Scientist: The target is a DUF4189 domain-containing protein from Stenotrophomonas, possibly just one domain of it. The site is mostly strands and loops, and the binder is a 63-residue minibinder.

Target sequence: MPTGKWETRWGALAQDADHQVGQNLAIGVAEVKKSKREARSLALSECQRMGGQKCKVILEYHNQCAALAGPVIGSVPLADVTTVAYRSPNEEDAKAESVRRCESEGKGRSCTVIYSACSMSEFKPFR

Starting binder: MSEEELREAAATFLSRQKEIKEKYRRKIEALGGGDRKKRAELEREMKREQLRAPIQYVNYISQ

This is the structural model for those sequences.
């Protein structure tokens, strides 16, 4: 009977803190990484690759899910400095709460999920 | 940005999202049914590509 252990998996989201209204929003993400440092580093480098000038990690999580929501016109995400990230053990809860919080920040504002993922622990069997 | 320009930007964005979804649908079909890990990796890759697709964001609060 094989034995093993559960290994932690990390995710992170990074976003350009200097994003200007009307510009493409630079966002970097990482999922299912073996360390917090690796997840943060990859998210930052991906954000920089999208042209972010002052990328910062806005959320890090492990053994759960995350979602990022932002405002829309119709079904199309808007460039806005105001995005909302939320983490939860359940991906649908992360999505719902990120949208709810995003919509509460602006009068008449509609938001949508622009990214979600899970980085759940993985069972690694022994040899 | 005019209303027409906003409409065209939205259509371009949605068309690009559909292209990315179709690209990954074909990759997942080509993978077959037996490799859940590779399927999950492809789905994560699709989401990252959709996030990185150029989007002409517009600030609707400009009047």
């Amino acid at each position: 009977m094989p034995t093993g252990k559960w290994e932690t998996r990390w995710g992170a989201l990074a976003q350009d803190a200097d994003h200007q209204v009307g510009q493409n929003l630079a966002i970097g993400v990482a999922e299912v990484k073996k360390s917090k440092r690796e997840a943060r580093s990859l998210a930052l480098s991906e954000c920089q690759r999208m042209g972010g000038q002052k990328c910062k990690v806005i959320l890090e999580y492990h053994n759960q899910c995350a979602a990022l929501a932002g405002p829309v016109i119709g079904s199309v995400p808007l460039a806005d400095v105001t995005t909302v990230a939320y983490r939860s053990p359940n991906e649908e809860d992360a999505k719902a709460e990120s949208v709810r919080r995003c919509e509460s920040e602006g009068k008449g504002r509609s938001c949508t999920v622009i990214y979600s993922a899970c980085s759940m622990s993985e069972f690694k069997p022994f040899r | 940005m005019s209303e027409e320009e906003l409409r065209e930007a939205a259509a371009t964005f949605l068309s690009r999202q559909k292209e990315i979804k179709e690209k990954y649908r074909r990759k997942i079909e080509a993978l077959g049914g037996g490799d859940r890990k590779k399927r999950a990796e492809l789905e994560r890759e699709m989401k990252r590509e959709q996030l990185r697709a150029p989007i002409q964001y517009v600030n609707y609060i400009s009047q």

Colleague: None of these binders has been made or tested, so every structure and outcome is a prediction. At the start, the binder's first helix touches a target loop at Val76 and Pro77, while its second helix lies against target residues including Ile27, Val29 and Tyr115.

Scientist: The first mutant is Ala30→Arg/Gln50→Leu, one edit in each helix. Neither original residue keeps a steady hold on the target. Would it bind any differently from the start?

Colleague: Yes, it is predicted to bind more strongly, and it becomes the baseline for further edits. Neither new residue makes a lasting contact either, but the binder shifts, bringing its Ile55 onto target Ile27 and its Val58 onto target Pro77 and Ala79. The benefit may be indirect, and neither edit can be credited alone.

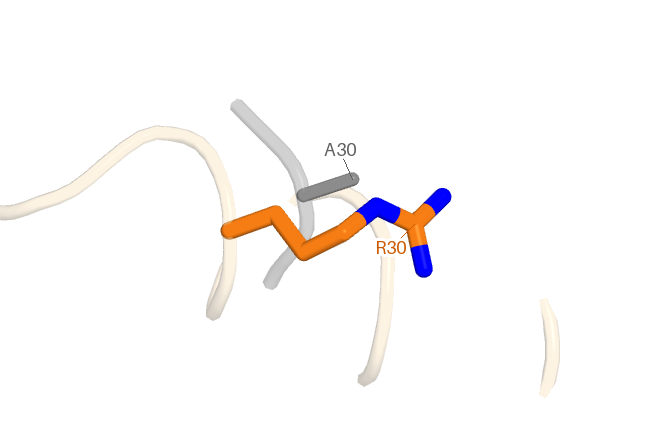
Ala30→Arg, with the old side chain gray and the new one orange; target residues, blue in close-ups, are too distant to appear here. Throughout, dashed lines are the polar contacts of just the one model drawn; the text goes by what most predictions agree on, which may be fewer bonds.

Scientist: Leu14→Gln changes a first-helix residue that grazes target Ser75. Would dropping it mean missing a better binder?

Colleague: No, drop it; predicted binding declines. Gln14 hydrogen-bonds to Ser75, while binder Arg48 stops packing against target Glu31. The new bond may not repay the cost of taking a polar amide out of water.

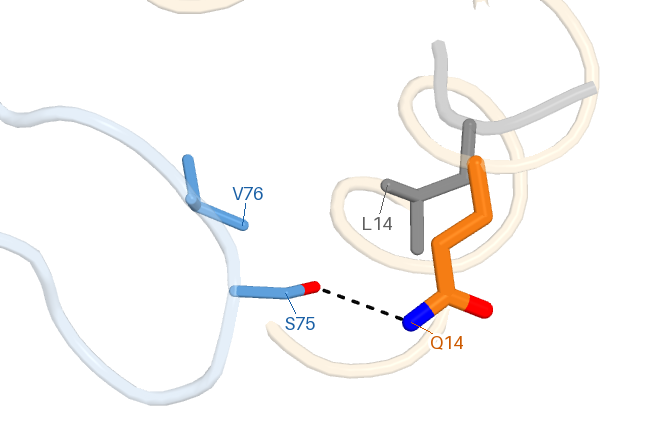
Leu14→Gln beside target Ser75 and Val76.

Scientist: Lys47→Gln/Tyr57→Leu alters the second helix. Lys47 forms a salt bridge with target Glu91 and a hydrogen bond to the backbone of target Ser116, and Tyr57 rests on target Val76. What's the effect?

Colleague: Strongly negative, by prediction. The mutant has no reliable placement on the target, so I can't describe new contacts or say which edit is responsible.

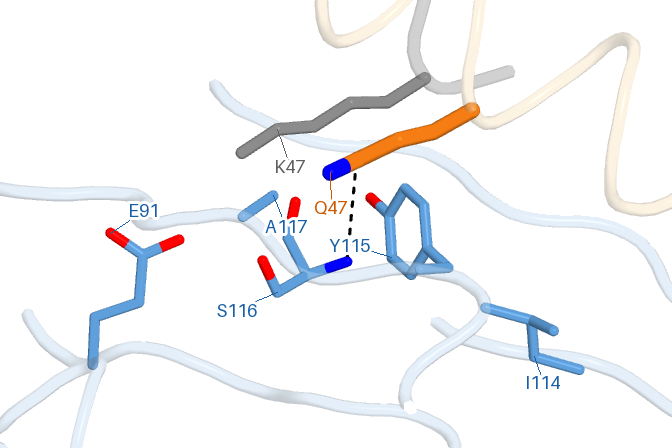
Lys47→Gln with target Glu91, Tyr115 and Ser116.

Scientist: Ile55, in the second helix, sits against target Leu25, Ile27 and Met50. Is binding enhanced by Ile55→Trp?

Colleague: No, it is predicted to diminish. Trp55 keeps Leu25 and reaches target Asn24, but leaves Ile27 and Met50, and binder Asn59 loses its hydrogen bond to the Leu25 backbone. The indole is probably too large for this hydrophobic patch.

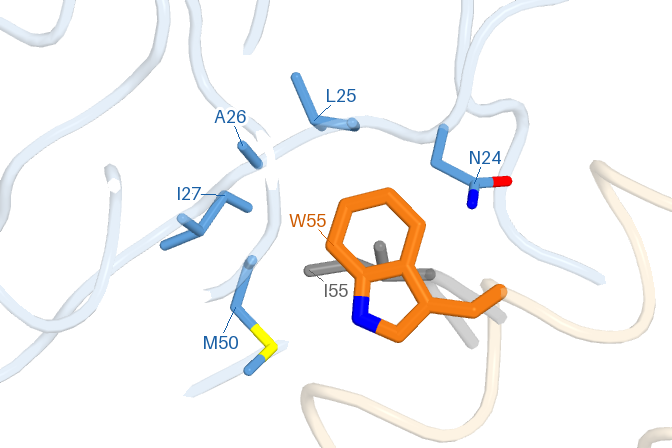
Ile55→Trp with target Asn24, Leu25, Ile27 and Met50.

Scientist: Would Lys47→Phe, replacing the lysine that engages target Glu91 and Ser116, bind any differently from the baseline?

Colleague: Yes, far more weakly in the predictions, with no dependable bound arrangement. A bulky, rigid ring may not fit against the target strand there.

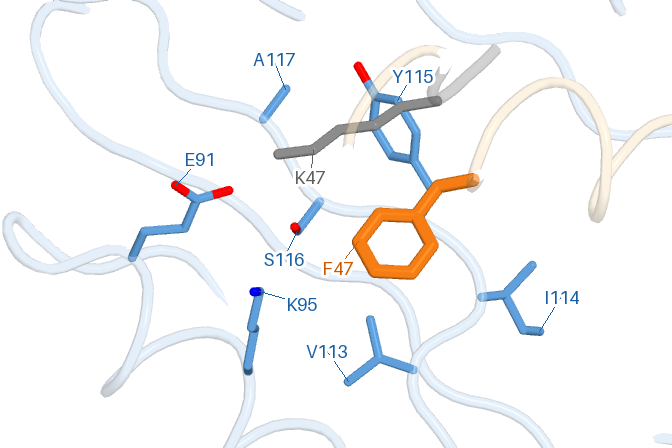
Lys47→Phe among target Glu91, Lys95, Tyr115 and Ser116.

Scientist: Lys47→Ala replaces that same lysine. If I skip it, do I miss a better binder?

Colleague: Yes, keep it; it is predicted to bind better and becomes the baseline. Ala47 nestles against target Tyr115, and the binder shifts so that its Ala10, Phe13 and Leu14 meet target Ile73. The salt bridge is apparently dispensable, and a small side chain may let the helices settle more favorably.

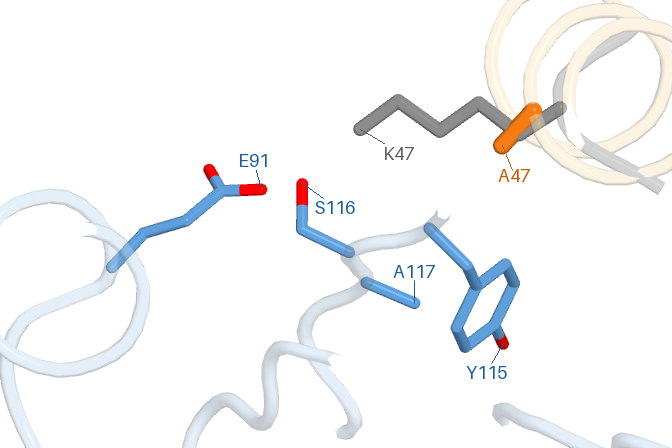
Lys47→Ala with target Glu91, Tyr115, Ser116 and Ala117.

Scientist: Binder Tyr57 now lies against target Ile73 and Gly74, hydrogen-bonding to the Gly74 backbone. What does Tyr57→Arg do to binding?

Colleague: The computed effect is strongly negative, and no trustworthy pose emerges. Arginine can donate hydrogen bonds, but its flexible, charged chain is probably a poor substitute for a ring beside Ile73.

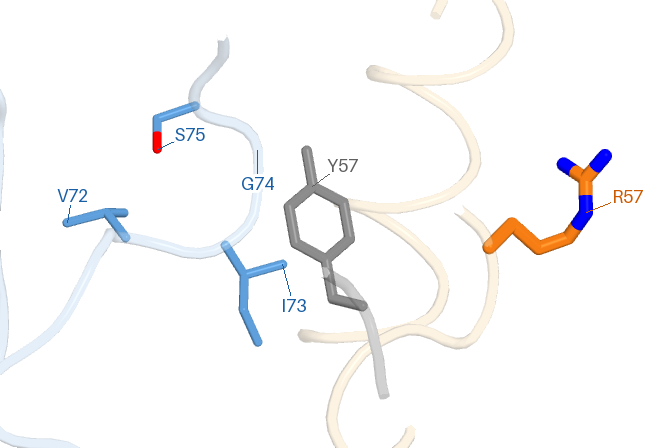
Tyr57→Arg laid onto the baseline's pose, near target Val72, Ile73, Gly74 and Ser75.

Scientist: Does Tyr57→His, at the same contact with target Ile73 and Gly74, enhance binding?

Colleague: No, predicted binding is greatly diminished, and the placement is again uncertain. Histidine is shorter and more polar, so it may be unable to cover Ile73 while reaching the Gly74 backbone.

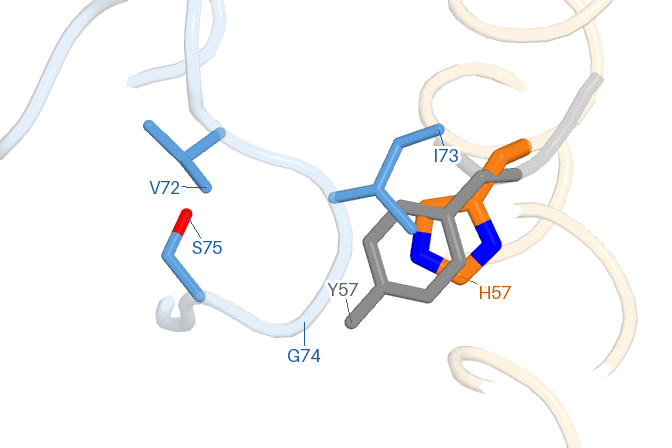
Tyr57→His overlaid on the baseline's pose, near target Ile73 and Gly74.

Scientist: In Ala10→Leu/Leu50→Met, the original alanine touches target Ile73 and the original leucine just brushes target Ile114. Would binding differ?

Colleague: Yes, it is expected to be far weaker, with no convincing bound position. Leu10 might crowd the Ile73 loop, but the two edits can't be separated.

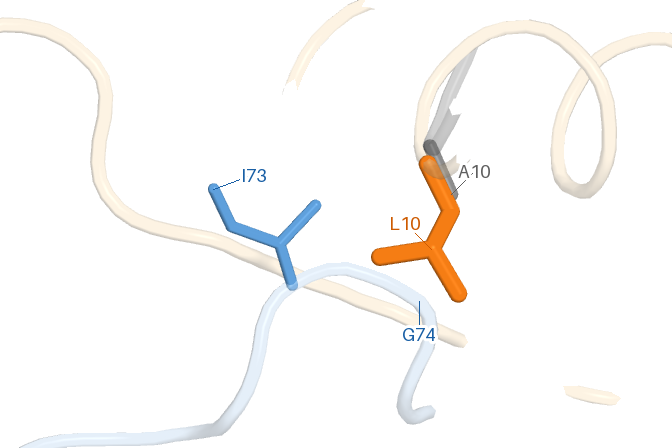
Ala10→Leu placed on the baseline's pose, beside target Ile73 and Gly74.

Scientist: Pro54→Tyr changes a second-helix residue resting on target Ile73 and Ile114. Would leaving it out cost me a better binder?

Colleague: Yes, keep it; it is predicted to bind far better and is the new baseline. Tyr54 retains both isoleucine contacts and adds a hydrogen bond to the backbone of target Pro71. The ring probably fills the space more fully, and removing a proline may also steady the helix.

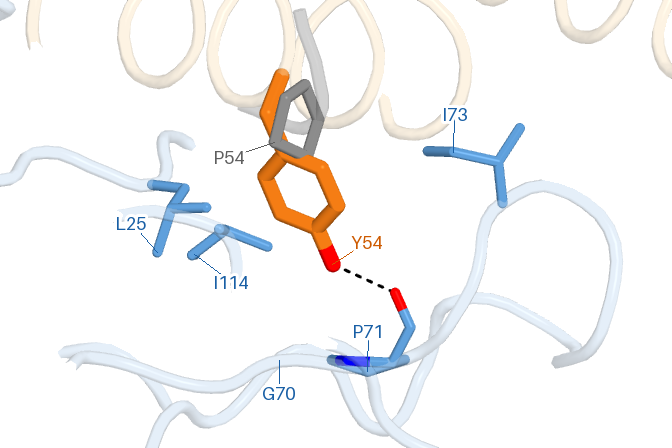
Pro54→Tyr with target Pro71, Ile73 and Ile114.

Scientist: Phe13, in the first helix, leans on target Ile73. What's the effect of Phe13→Tyr?

Colleague: Neutral, as modelled, so the baseline stays. Tyr13 moves to target Pro77, and binder Ala10 and Leu14 pick up contacts on that loop, but binder Tyr54 loses its hold on Pro71 and Ile73. The gains and losses may cancel.

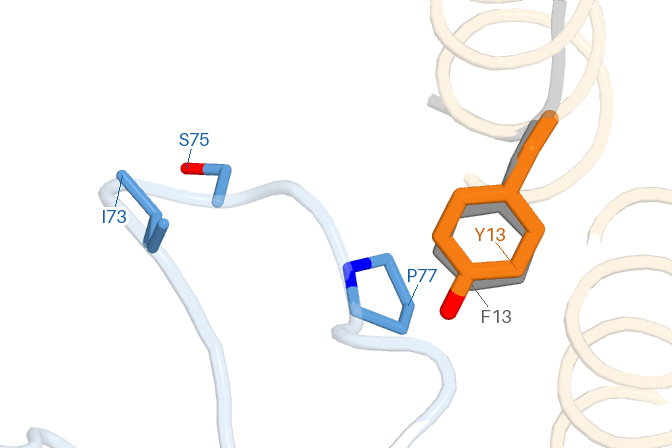
Phe13→Tyr with target Ile73, Ser75 and Pro77.

Scientist: Lys37, in the second helix, sits near another positive charge, target Lys124. Is binding enhanced by Lys37→Gln?

Colleague: No, predicted binding is essentially unaltered. Gln37 removes the like-charge pairing and only skims target Glu122, while binder Tyr57 loses its hydrogen bond. Perhaps water already screens most of the repulsion.

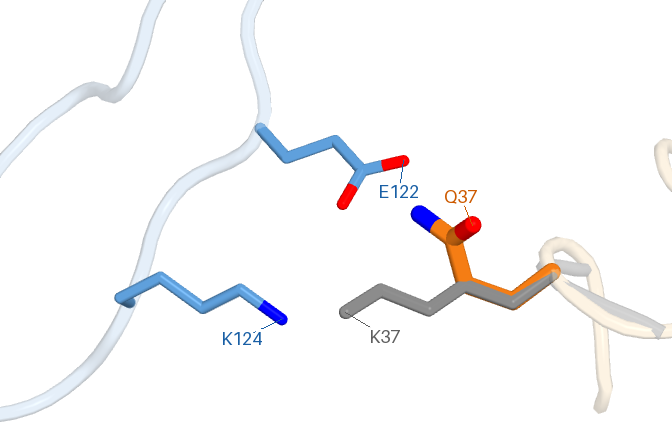
Lys37→Gln near target Glu122 and Lys124.

Scientist: Would Phe13→Met, replacing the ring against target Ile73, change binding?

Colleague: No, the prediction is essentially the same. Met13 touches Ile73 too, suggesting that a flexible hydrophobic chain serves as well as a ring here.

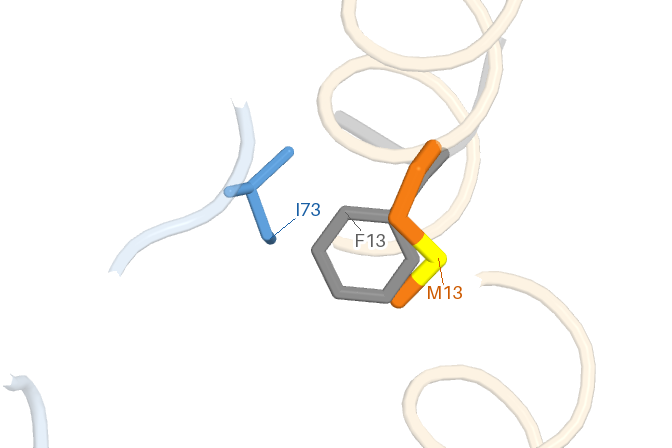
Phe13→Met beside target Ile73.

Scientist: Ile55→Val shortens the side chain on target Leu25, Ile27 and Met50. Would I miss a better binder by dropping it?

Colleague: No, it is expected to bind about the same. Val55 keeps those contacts, so the patch seems to suit compact, branched side chains.

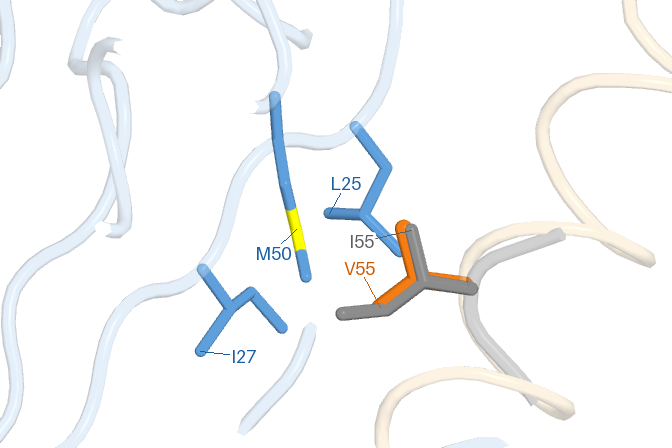
Ile55→Val with target Leu25, Ile27 and Met50.

Scientist: Ser62, near the binder's C-terminus, lightly touches target Gly22 and Leu78. What's the effect of Ser62→His?

Colleague: Neutral in the predictions. His62 lies against Leu78 and hydrogen-bonds to its backbone, but binder Tyr57 loses its bond to target Gly74, possibly an even trade.

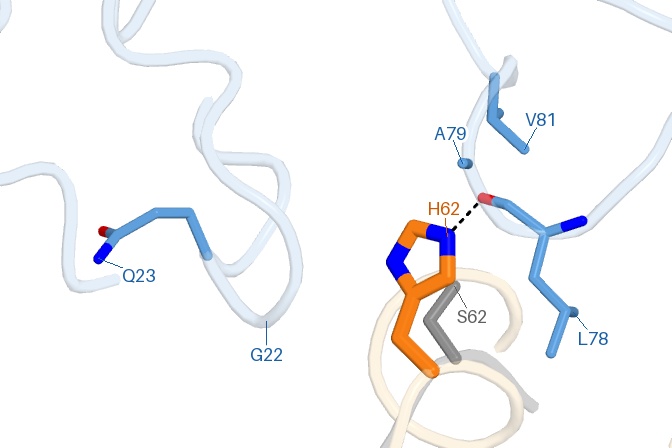
Ser62→His with target Gly22, Gln23, Leu78 and Val81.

Scientist: Leu51, in the second helix, contacts target Val29, Ile114 and Tyr115. Does Leu51→Pro enhance binding?

Colleague: No, computed binding is diminished. Pro51 keeps only Tyr115, and the binder shifts, its Phe13 leaving target Ile73 for Thr112. Proline probably covers less of the hydrophobic strands and may distort the helix.

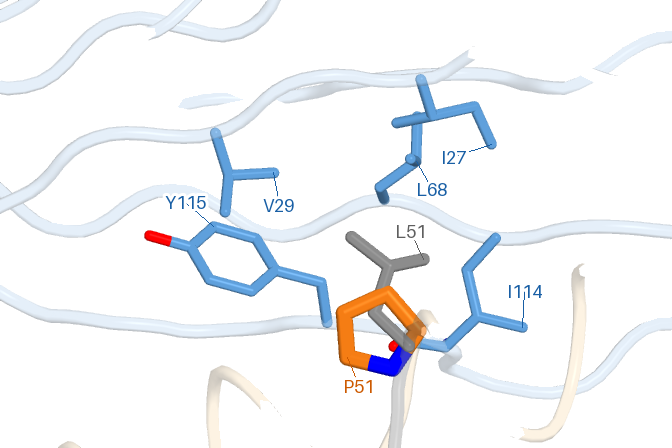
Leu51→Pro with target Val29, Ile114 and Tyr115.

Scientist: Asn59, late in the second helix, touches target Asn24 and Leu25 and hydrogen-bonds to the Leu25 backbone. Would Asn59→Phe bind any differently?

Colleague: No, essentially no differently, as modelled. Phe59 rests on target Gln23 and Asn24 without that bond. The pose shifts, and binder Tyr54 loses its bond to target Pro71, but new first-helix contacts with target Ser75, Val76 and Pro77 may compensate.

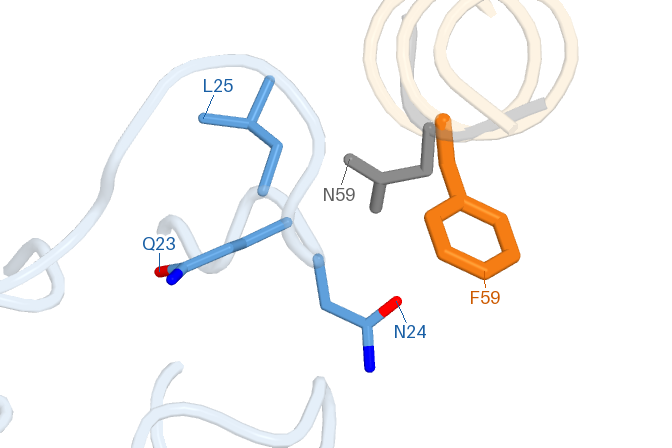
Asn59→Phe with target Gln23, Asn24 and Leu25.

Scientist: Arg52→Gly removes a second-helix side chain that lies on target Met50. Would passing it over mean missing a better binder?

Colleague: No, predicted binding is about the same. Gly52 has no lasting target contact, while binder Phe13 and Gln17 now reach target Thr112. The arginine's contact seems replaceable.

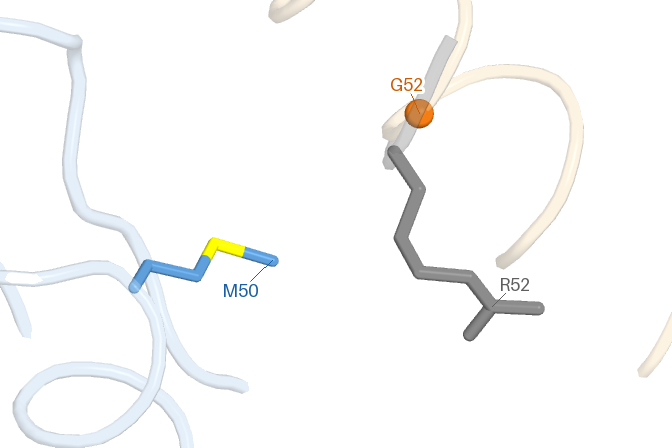
Arg52→Gly beside target Met50.

Scientist: What's the effect of Lys37→Arg, at the lysine near target Lys124?

Colleague: Neutral, by prediction. Arg37 forms a salt bridge with target Glu122, yet that brings no clear gain. As with glutamine, this position seems to matter little.

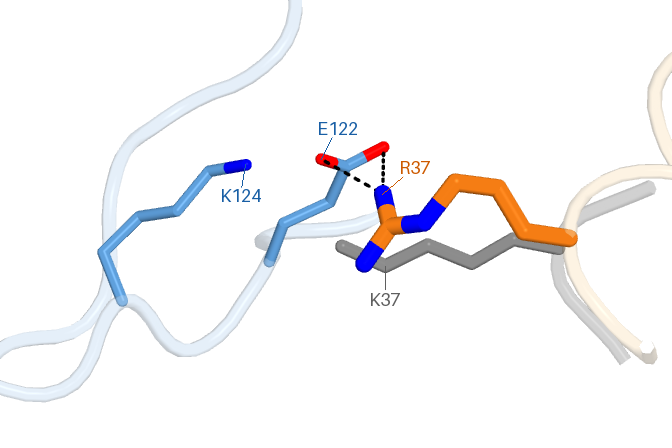
Lys37→Arg near target Glu122 and Lys124.

Scientist: Which design comes out best overall?

Colleague: The baseline carrying Ala30→Arg/Lys47→Ala/Gln50→Leu/Pro54→Tyr, with none of the neutral edits carried forward. It is predicted to bind far better than the start, and its interface is modelled with confidence.

Final binder: MSEEELREAAATFLSRQKEIKEKYRRKIERLGGGDRKKRAELEREMARELLRAYIQYVNYISQ

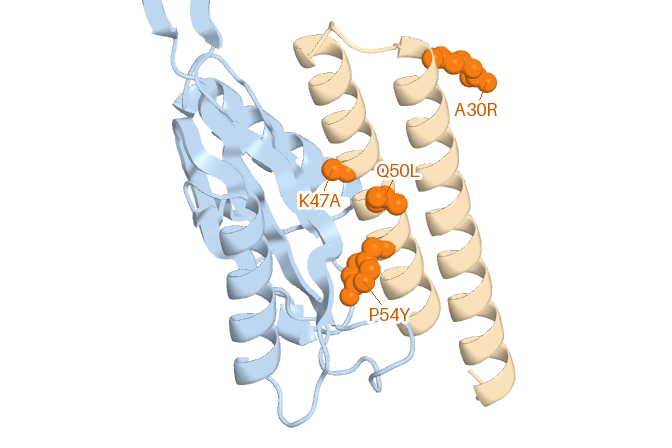
The whole final complex, with the target pale blue, the binder pale orange and the side chains that differ from the start as orange spheres.

Scientist: So what does this target want from a binder?

Colleague: The predictions favor a helix with a largely hydrophobic face across the target's strands. On the binder, that means leucine at 51 for target Val29, Ile114 and Tyr115, isoleucine or valine at 55 for target Leu25, Ile27 and Met50, and a small alanine at 47, even at the cost of a salt bridge. They also favor tyrosines at 54 and 57, whose rings meet target Ile73 and which hydrogen-bond to the nearby backbone.

Binder position 13 accepts phenylalanine, tyrosine or methionine, and 37, 52, 59 and 62 tolerate the edits tried, so an extra polar contact at the edge need not help. The predictions argue against large rings at 47 and 55, arginine or histidine at 57, glutamine at 14 and proline at 51 or 54.